# Mutating a minibinder against a bacterial DUF4102 domain-containing protein

The target was a bacterial DUF4102 domain-containing protein: MSMRISPLSETEIESALPCDIPIKMFDGAGLFLQIETSGRKLWRYKYRFEGKEKLLSFGKYPDVSLSDARLMRAEARFLLDKEIDPSSARKKETLIHGATEVKPSVRVVMDGTIEIWKGRSVLRFTQEEATFVNKLLNKLL

We started from this minibinder: DNYEEYTAEDFLEIAKFYRQMARYFMRKALEYKGEGNEEEYRRYRAFALQLAKRRRQYFEAYLEAKRAQ

Structure prediction before any mutation:
Amino acid sequence: MSMRISPLSETEIESALPCDIPIKMFDGAGLFLQIETSGRKLWRYKYRFEGKEKLLSFGKYPDVSLSDARLMRAEARFLLDKEIDPSSARKKETLIHGATEVKPSVRVVMDGTIEIWKGRSVLRFTQEEATFVNKLLNKLL
Amino acid sequence: DNYEEYTAEDFLEIAKFYRQMARYFMRKALEYKGEGNEEEYRRYRAFALQLAKRRRQYFEAYLEAKRAQ
């Protein structure tokens, strides 16, 4: 019988209160939001690689949304499934011309802009532009 | 999700952290109550109770993981 741990919600994140020490709010599967005493909210991802605990930073909330952080966790887990250290892969992916293949990613930023990343390159689209590109791609594929 | 699965010890560690946070915010709530600040008392108490609920979720996950061993 499995225990049900509810995932984080943005309502919970926004309701967090000030604290004299950093606090953590856990989404599960290694992802958590660290809330510093300054009020800064930083996404962290804890994982194990080759028997060692490691920690990645995914950026600041709300610039990096909950859904963005979950996508970044999924990307890190994809690399881990291939026995590639996500911390090393960021640096090596820049130098290794796609040997581990950095798959394109898509995110929505706070202003509604759609970002499509391939490696370190990004294209930014309005919602209308992204819809149009999606329709074109559907025709070609 | 079984990839990067939490160990029983991970669940216990998270539960202990939620307990620590819940105790901190309940203490702050009681300080506000003692000062007559009913509004902040209710806010801090509600957050502490939310954290206590999270503690129970993770502690029960720990017990389930231990039972499966």

Every structure and binding change here was predicted by computer, and none was measured.

## Met21→Gln, Tyr24→His, Arg54→Asn

In simulations, the Met21→Gln, Tyr24→His, Arg54→Asn variant was predicted to bind about as favorably as the starting design, which remained the current lead. On the binder's first helix, Gln21 gained a hydrogen bond to the backbone of target Lys24, while His24 kept one to target Asp20. On the second helix, Asn54 gave up arginine's bonds to target Ser6, Pro7 and Glu12. Gains and losses may have canceled.

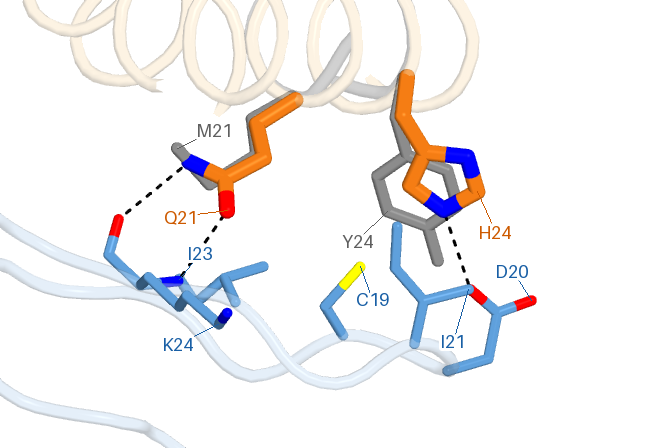
Tyr24→His and Met21→Gln near target Asp20, Ile23 and Lys24, with old side chains gray, new ones orange and target residues blue. Each close-up shows one of several predicted models, with close polar atoms joined by dashes; the text follows the consensus of the predictions, so the two can differ.

## Asn2→Ala, Phe17→Thr, Met21→Gln

The Asn2→Ala, Phe17→Thr, Met21→Gln variant was predicted to bind more avidly, and became the current lead. Ala2, in the opening loop, had no steady contact. On the first helix, Thr17 touched target Phe26, where phenylalanine had covered target Ile23 and Lys24. Gln21 again bonded to that lysine's backbone. An exposed strand edge plausibly suits an amide, but we could not apportion the credit.

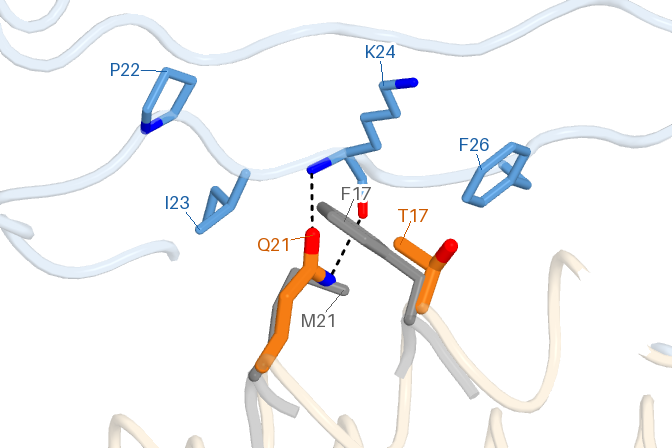
Met21→Gln and Phe17→Thr beside target Ile23, Lys24 and Phe26.

## Ile14→Leu, Phe47→Tyr, Arg56→Val

Next came Ile14→Leu, Phe47→Tyr and Arg56→Val, which appeared in the model to impair binding severely. Leu14 kept its contact with target Phe26, and position 56 faced no partner either way. On the second helix, Tyr47 held target Ala16 and Leu17 but lost Ser15 and Ile23. Perhaps its hydroxyl fitted poorly in that largely nonpolar patch.

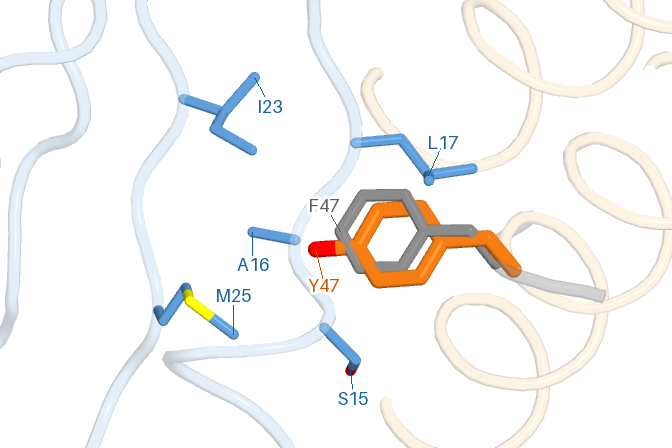
Phe47→Tyr near target Ala16, Leu17 and Ile23.

## Asp10→Glu, Tyr18→Asp, Gln50→Leu

The Asp10→Glu, Tyr18→Asp, Gln50→Leu variant was computed to bind far less favorably, and the binder shifted. Tyr18, on the first helix, had both rested against target Phe26 and hydrogen-bonded to its backbone; the short, charged aspartate did neither, a likely cost. Leu50 could not keep glutamine's bond to target Ser15, and Glu10 moved its salt bridge from target Arg48 to Lys46.

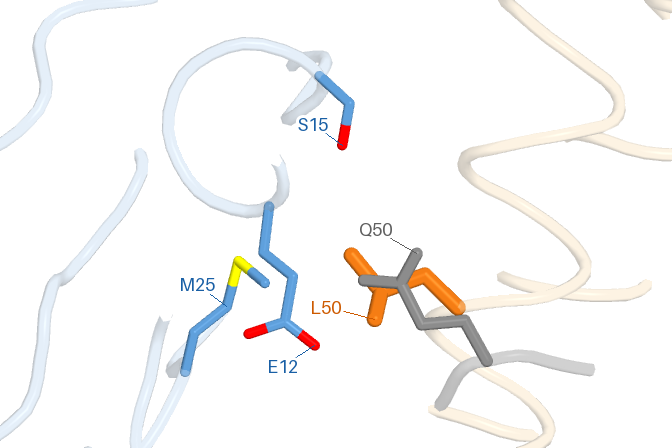
Gln50→Leu beside target Glu12, Ser15 and Met25.

## Arg43→Trp, Gln57→Leu, Tyr58→Trp

With Arg43→Trp, Gln57→Leu and Tyr58→Trp, all on the second helix, the binder was expected to bind far less avidly. Trp43 only grazed target Leu17, where arginine had nestled, and Leu57 lost the hydrogen bond to target Ser6. Trp58 reached beyond target Ile5 to Phe26 and Gly28, but the binder moved and shed contacts elsewhere.

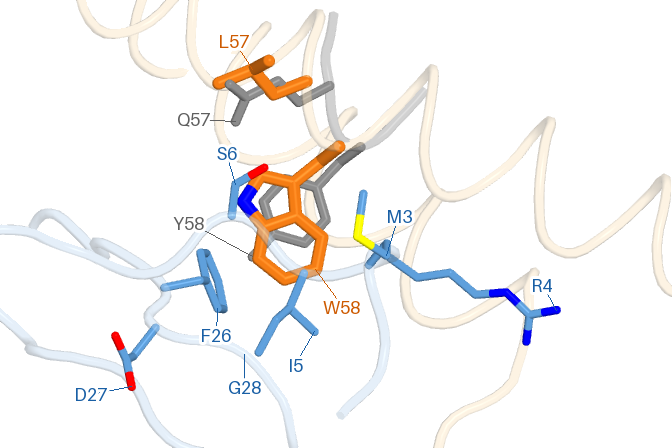
Tyr58→Trp and Gln57→Leu near target Ile5, Ser6 and Phe26.

## Asp1→Glu, Tyr6→Phe, Arg56→Gln

Modeling Asp1→Glu, Tyr6→Phe and Arg56→Gln appeared to leave binding essentially unaffected. Positions 1 and 56 made little or no contact. In the opening loop, Phe6 still touched target Gly30 but lost tyrosine's hydrogen bond there. New contacts from binder Tyr3 to target Arg77 and Leu80 may have compensated.

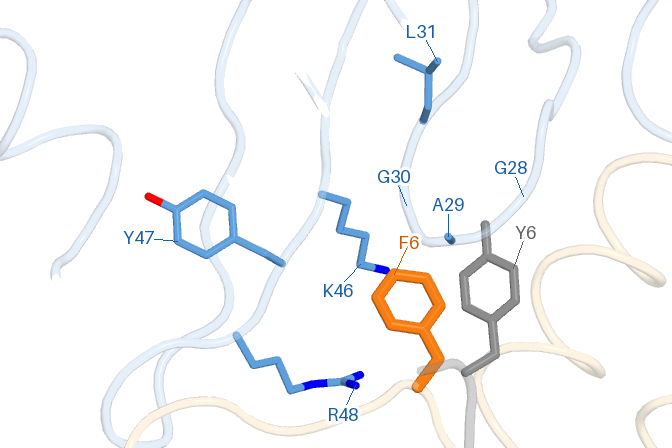
Tyr6→Phe near target Gly28, Ala29 and Gly30.

## Ala2→Glu, Phe25→His, Tyr58→Trp

In simulations, the Ala2→Glu, Phe25→His, Tyr58→Trp variant was predicted to bind about as favorably as the current lead. Glu2 merely brushed the target. His25, on the first helix, kept phenylalanine's partners and added a hydrogen bond to the backbone of target Leu17. Trp58 lay against target Ile5 and Phe26, so tryptophan here did not necessarily bring a penalty.

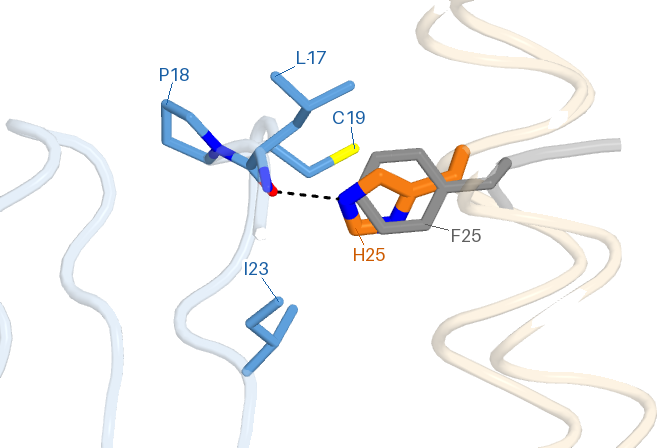
Phe25→His beside target Leu17, Cys19 and Ile23.

## Gln20→His, Tyr24→Val, Phe25→Val

The Gln20→His, Tyr24→Val, Phe25→Val variant was expected to bind more avidly, and all three first-helix mutations were carried forward into the current lead. His20 hardly reached the target. Val24 gave up tyrosine's bonds to target Asp20 and touched only Ile21, while Val25 kept only target Cys19. Meanwhile, binder Lys28 gained a salt bridge with target Asp20, and binder Phe47 reached target Met25. Smaller side chains may have let the helix settle against this loop, although both new contacts had also appeared with His25, without a gain.

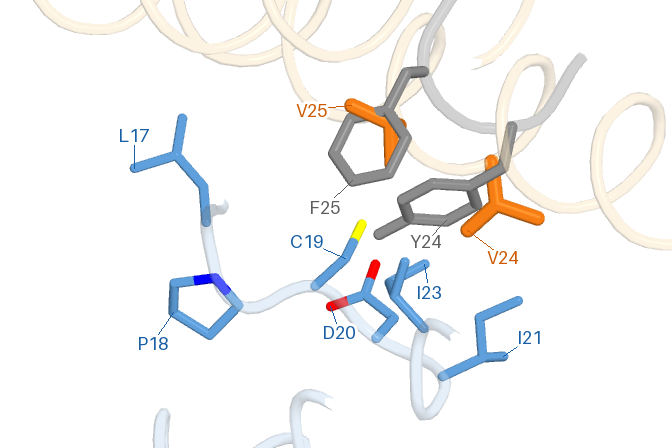
Phe25→Val and Tyr24→Val against target Cys19, Asp20 and Ile21.

## Phe47→Lys, Arg54→Pro, Glu60→Leu

Together, Phe47→Lys, Arg54→Pro and Glu60→Leu appeared to impair modeled binding severely. The binder docked differently, and all three second-helix positions lost their partners, including target Met3 for position 60. Lysine put a charge where a ring had filled a nonpolar patch, and proline tends to break helices. Either could explain the loss.

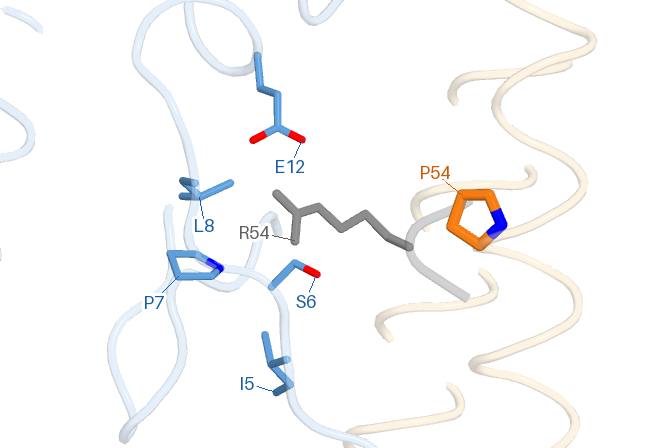
Arg54→Pro near target Ser6, Pro7 and Glu12.

## Tyr6→Phe, Phe47→Trp, Glu60→Ile

The Tyr6→Phe, Phe47→Trp, Glu60→Ile variant was computed to bind about as favorably as the current lead. Phe6 lost its hydrogen bonds, and Ile60 let go of target Met3. Trp47 lost target Ile23 but still covered Ala16, Leu17 and Met25, and bonded to the Leu17 backbone. That patch apparently accepted a larger ring whose polar group found a partner.

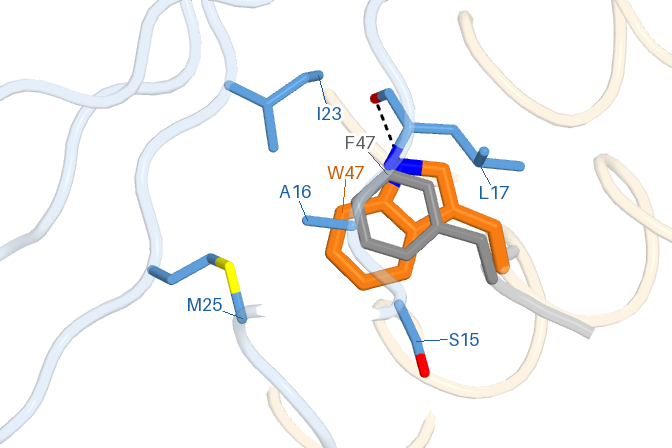
Phe47→Trp against target Ala16, Leu17 and Met25.

## Tyr3→Thr, Tyr6→Leu, Gln21→Trp

The Tyr3→Thr, Tyr6→Leu, Gln21→Trp variant was expected to bind less avidly. The opening loop's tyrosines had held target Ile5 and the stretch from Gly28 to Gly30; neither replacement made steady contact. Trp21 spread across target Ile23, Lys24 and Phe26 but forfeited glutamine's backbone bond. The extra bulk seemingly did not repay those losses.

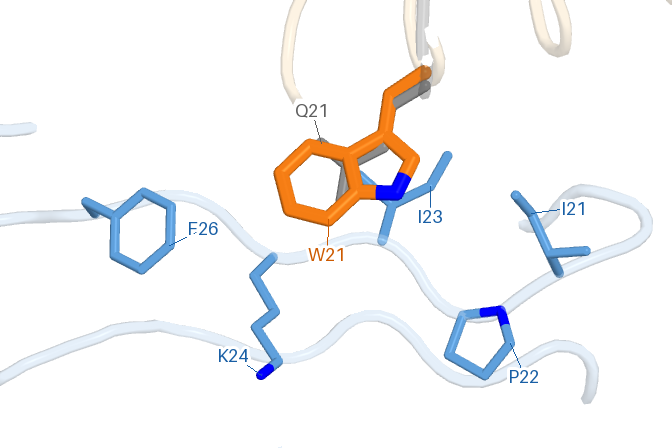
Gln21→Trp beside target Ile23, Lys24 and Phe26.

## Tyr6→Gln, Lys28→Tyr, Arg54→Gln

We then saw Tyr6→Gln, Lys28→Tyr and Arg54→Gln leave predicted binding about the same. Gln6 kept a hydrogen bond to the backbone of target Ala29. Tyr28, on the first helix, traded the salt bridge with target Asp20 for a backbone bond. Gln54 lost arginine's polar network, suggesting that those bonds, on a probably water-exposed surface, were dispensable.

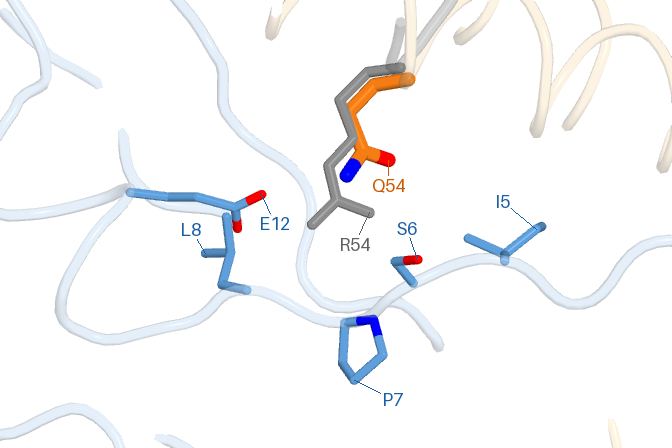
Arg54→Gln near target Ile5, Ser6 and Glu12.

## Tyr3→Asn, Val25→Ile, Glu60→Lys

In simulations, the Tyr3→Asn, Val25→Ile, Glu60→Lys variant roughly matched the current lead in predicted binding. Asn3 left target Ile5 and Gly28, while the longer Ile25 added target Ile23 to its contacts. Lys60 touched target Met3 as glutamate had, so charge seemed to matter little there.

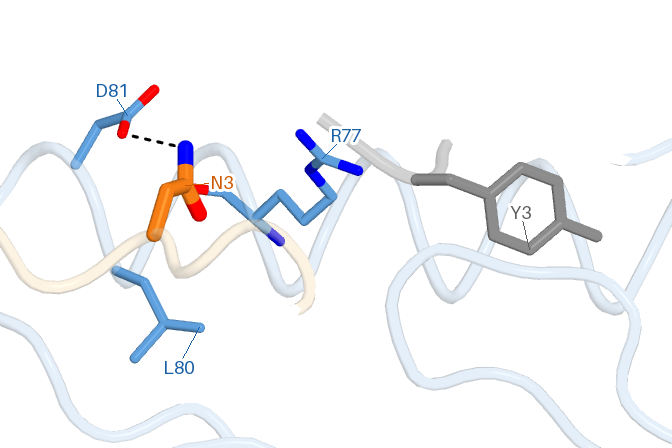
Tyr3→Asn near target Arg77, Leu80 and Asp81, with the old binder laid onto the new pose.

## Gln21→Ile, Tyr44→Met, Gln57→Tyr

The Gln21→Ile, Tyr44→Met, Gln57→Tyr variant was predicted to bind less avidly. Ile21 lost the hydrogen bond to the backbone of target Lys24, and Met44, on the second helix, lost one to target Pro18. Tyr57 exchanged a bond to target Ser6 for one to the Ile5 backbone. The binder shifted, and its Phe11 and Tyr58 came off target Ile5, perhaps displaced by the new ring.

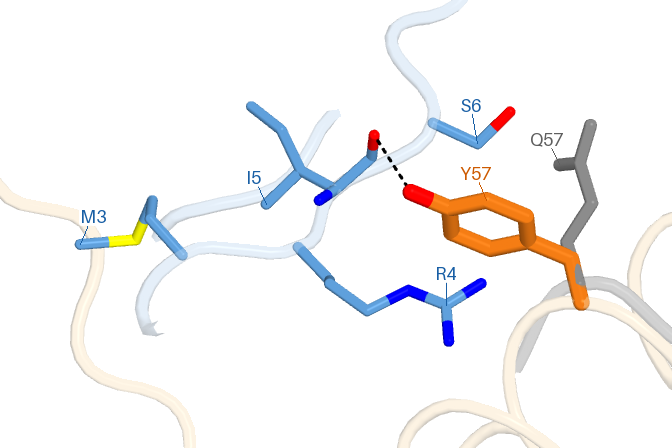
Gln57→Tyr against target Arg4, Ile5 and Ser6.

## Ile14→Glu, Val24→Ala, Tyr58→His

In the model, Ile14→Glu, Val24→Ala and Tyr58→His appeared to leave binding about unchanged. Glu14, on the first helix, still touched target Phe26, presumably through its methylene groups. Ala24 still reached target Ile21, and His58 kept target Ile5 while adding Phe26. Each old contact survived a change of chemistry or size.

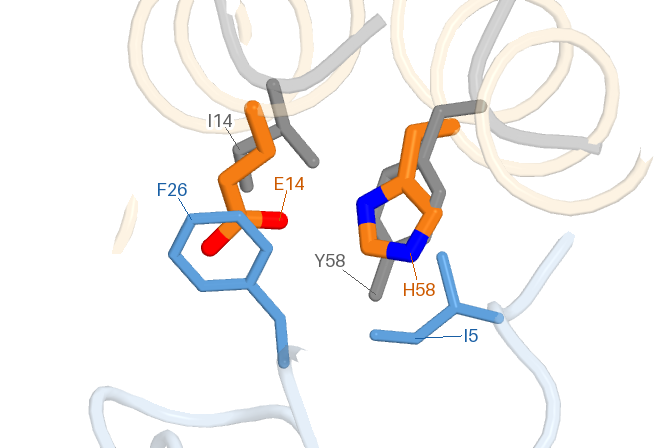
Tyr58→His and Ile14→Glu beside target Ile5 and Phe26.

## Glu13→Met, Tyr18→Ala, Tyr44→Arg

In simulations, the Glu13→Met, Tyr18→Ala, Tyr44→Arg variant was predicted to bind less favorably, and the binder shifted. Position 13 had no steady partner before or after, and Arg44 preserved tyrosine's contacts with target Leu17 and Pro18. Ala18 lost both the packing and the hydrogen bond at target Phe26, making it the likeliest cause.

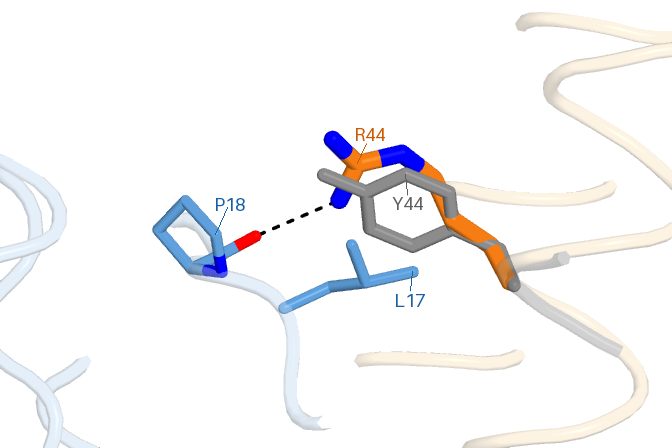
Tyr44→Arg beside target Leu17 and Pro18.

## Tyr3→Ala, Lys53→Arg, Arg54→Asn

The Tyr3→Ala, Lys53→Arg, Arg54→Asn variant was expected to bind about as well as the current lead. Ala3 lost target Ile5 and Gly28, and position 53 stayed clear of the interface. Asn54 only skimmed target Glu12 and Met25, again suggesting that arginine's bonds were optional.

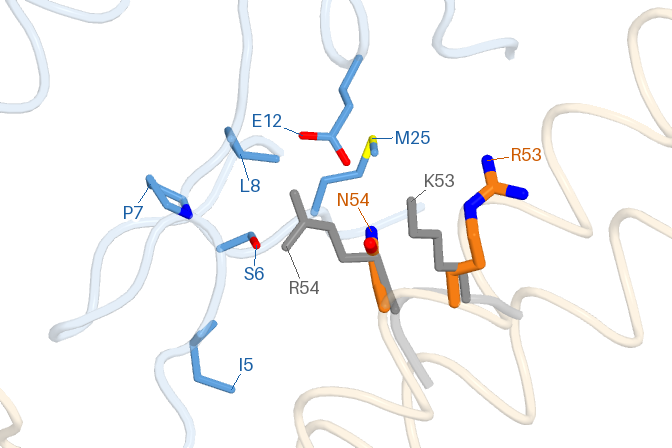
Arg54→Asn and Lys53→Arg near target Ser6, Glu12 and Met25.

## The final design and what the predictions favored

The best design combined Asn2→Ala, Phe17→Thr, Gln20→His, Met21→Gln, Tyr24→Val and Phe25→Val. It had a confidently modeled interface and was predicted to bind far better than the starting design.

Its sequence was: DAYEEYTAEDFLEIAKTYRHQARVVMRKALEYKGEGNEEEYRRYRAFALQLAKRRRQYFEAYLEAKRAQ

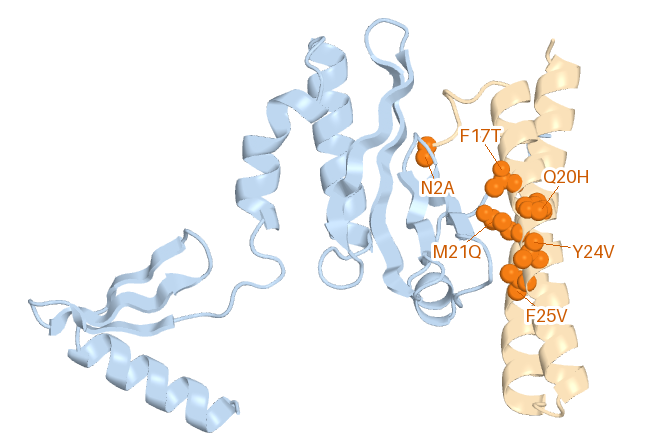
The final complex, with the target pale blue, the binder pale orange and side chains that differ from the start as orange spheres.

So what did this target want? Mutations always came in groups, so our answers were inferences. The predictions favored two aromatic anchors on the binder: Tyr18 against target Phe26 and its backbone, and phenylalanine or tryptophan at 47 over target Ala16, Leu17 and Met25. They also favored glutamine at 21, bonding to the backbone of target Lys24, and at 57, bonding to target Ser6. Binder Tyr44 was worth keeping, as both replacements came in variants predicted to bind worse.

Beside the target's Cys19 to Ile21 loop, small nonpolar side chains suited binder positions 24 and 25. Position 58 accepted several rings against target Ile5, and positions 3, 54 and 60 were fairly forgiving. The predictions argued against removing the ring at 18, placing tyrosine or lysine at 47, putting proline in the second helix, and replacing either glutamine with a bulky hydrophobic residue.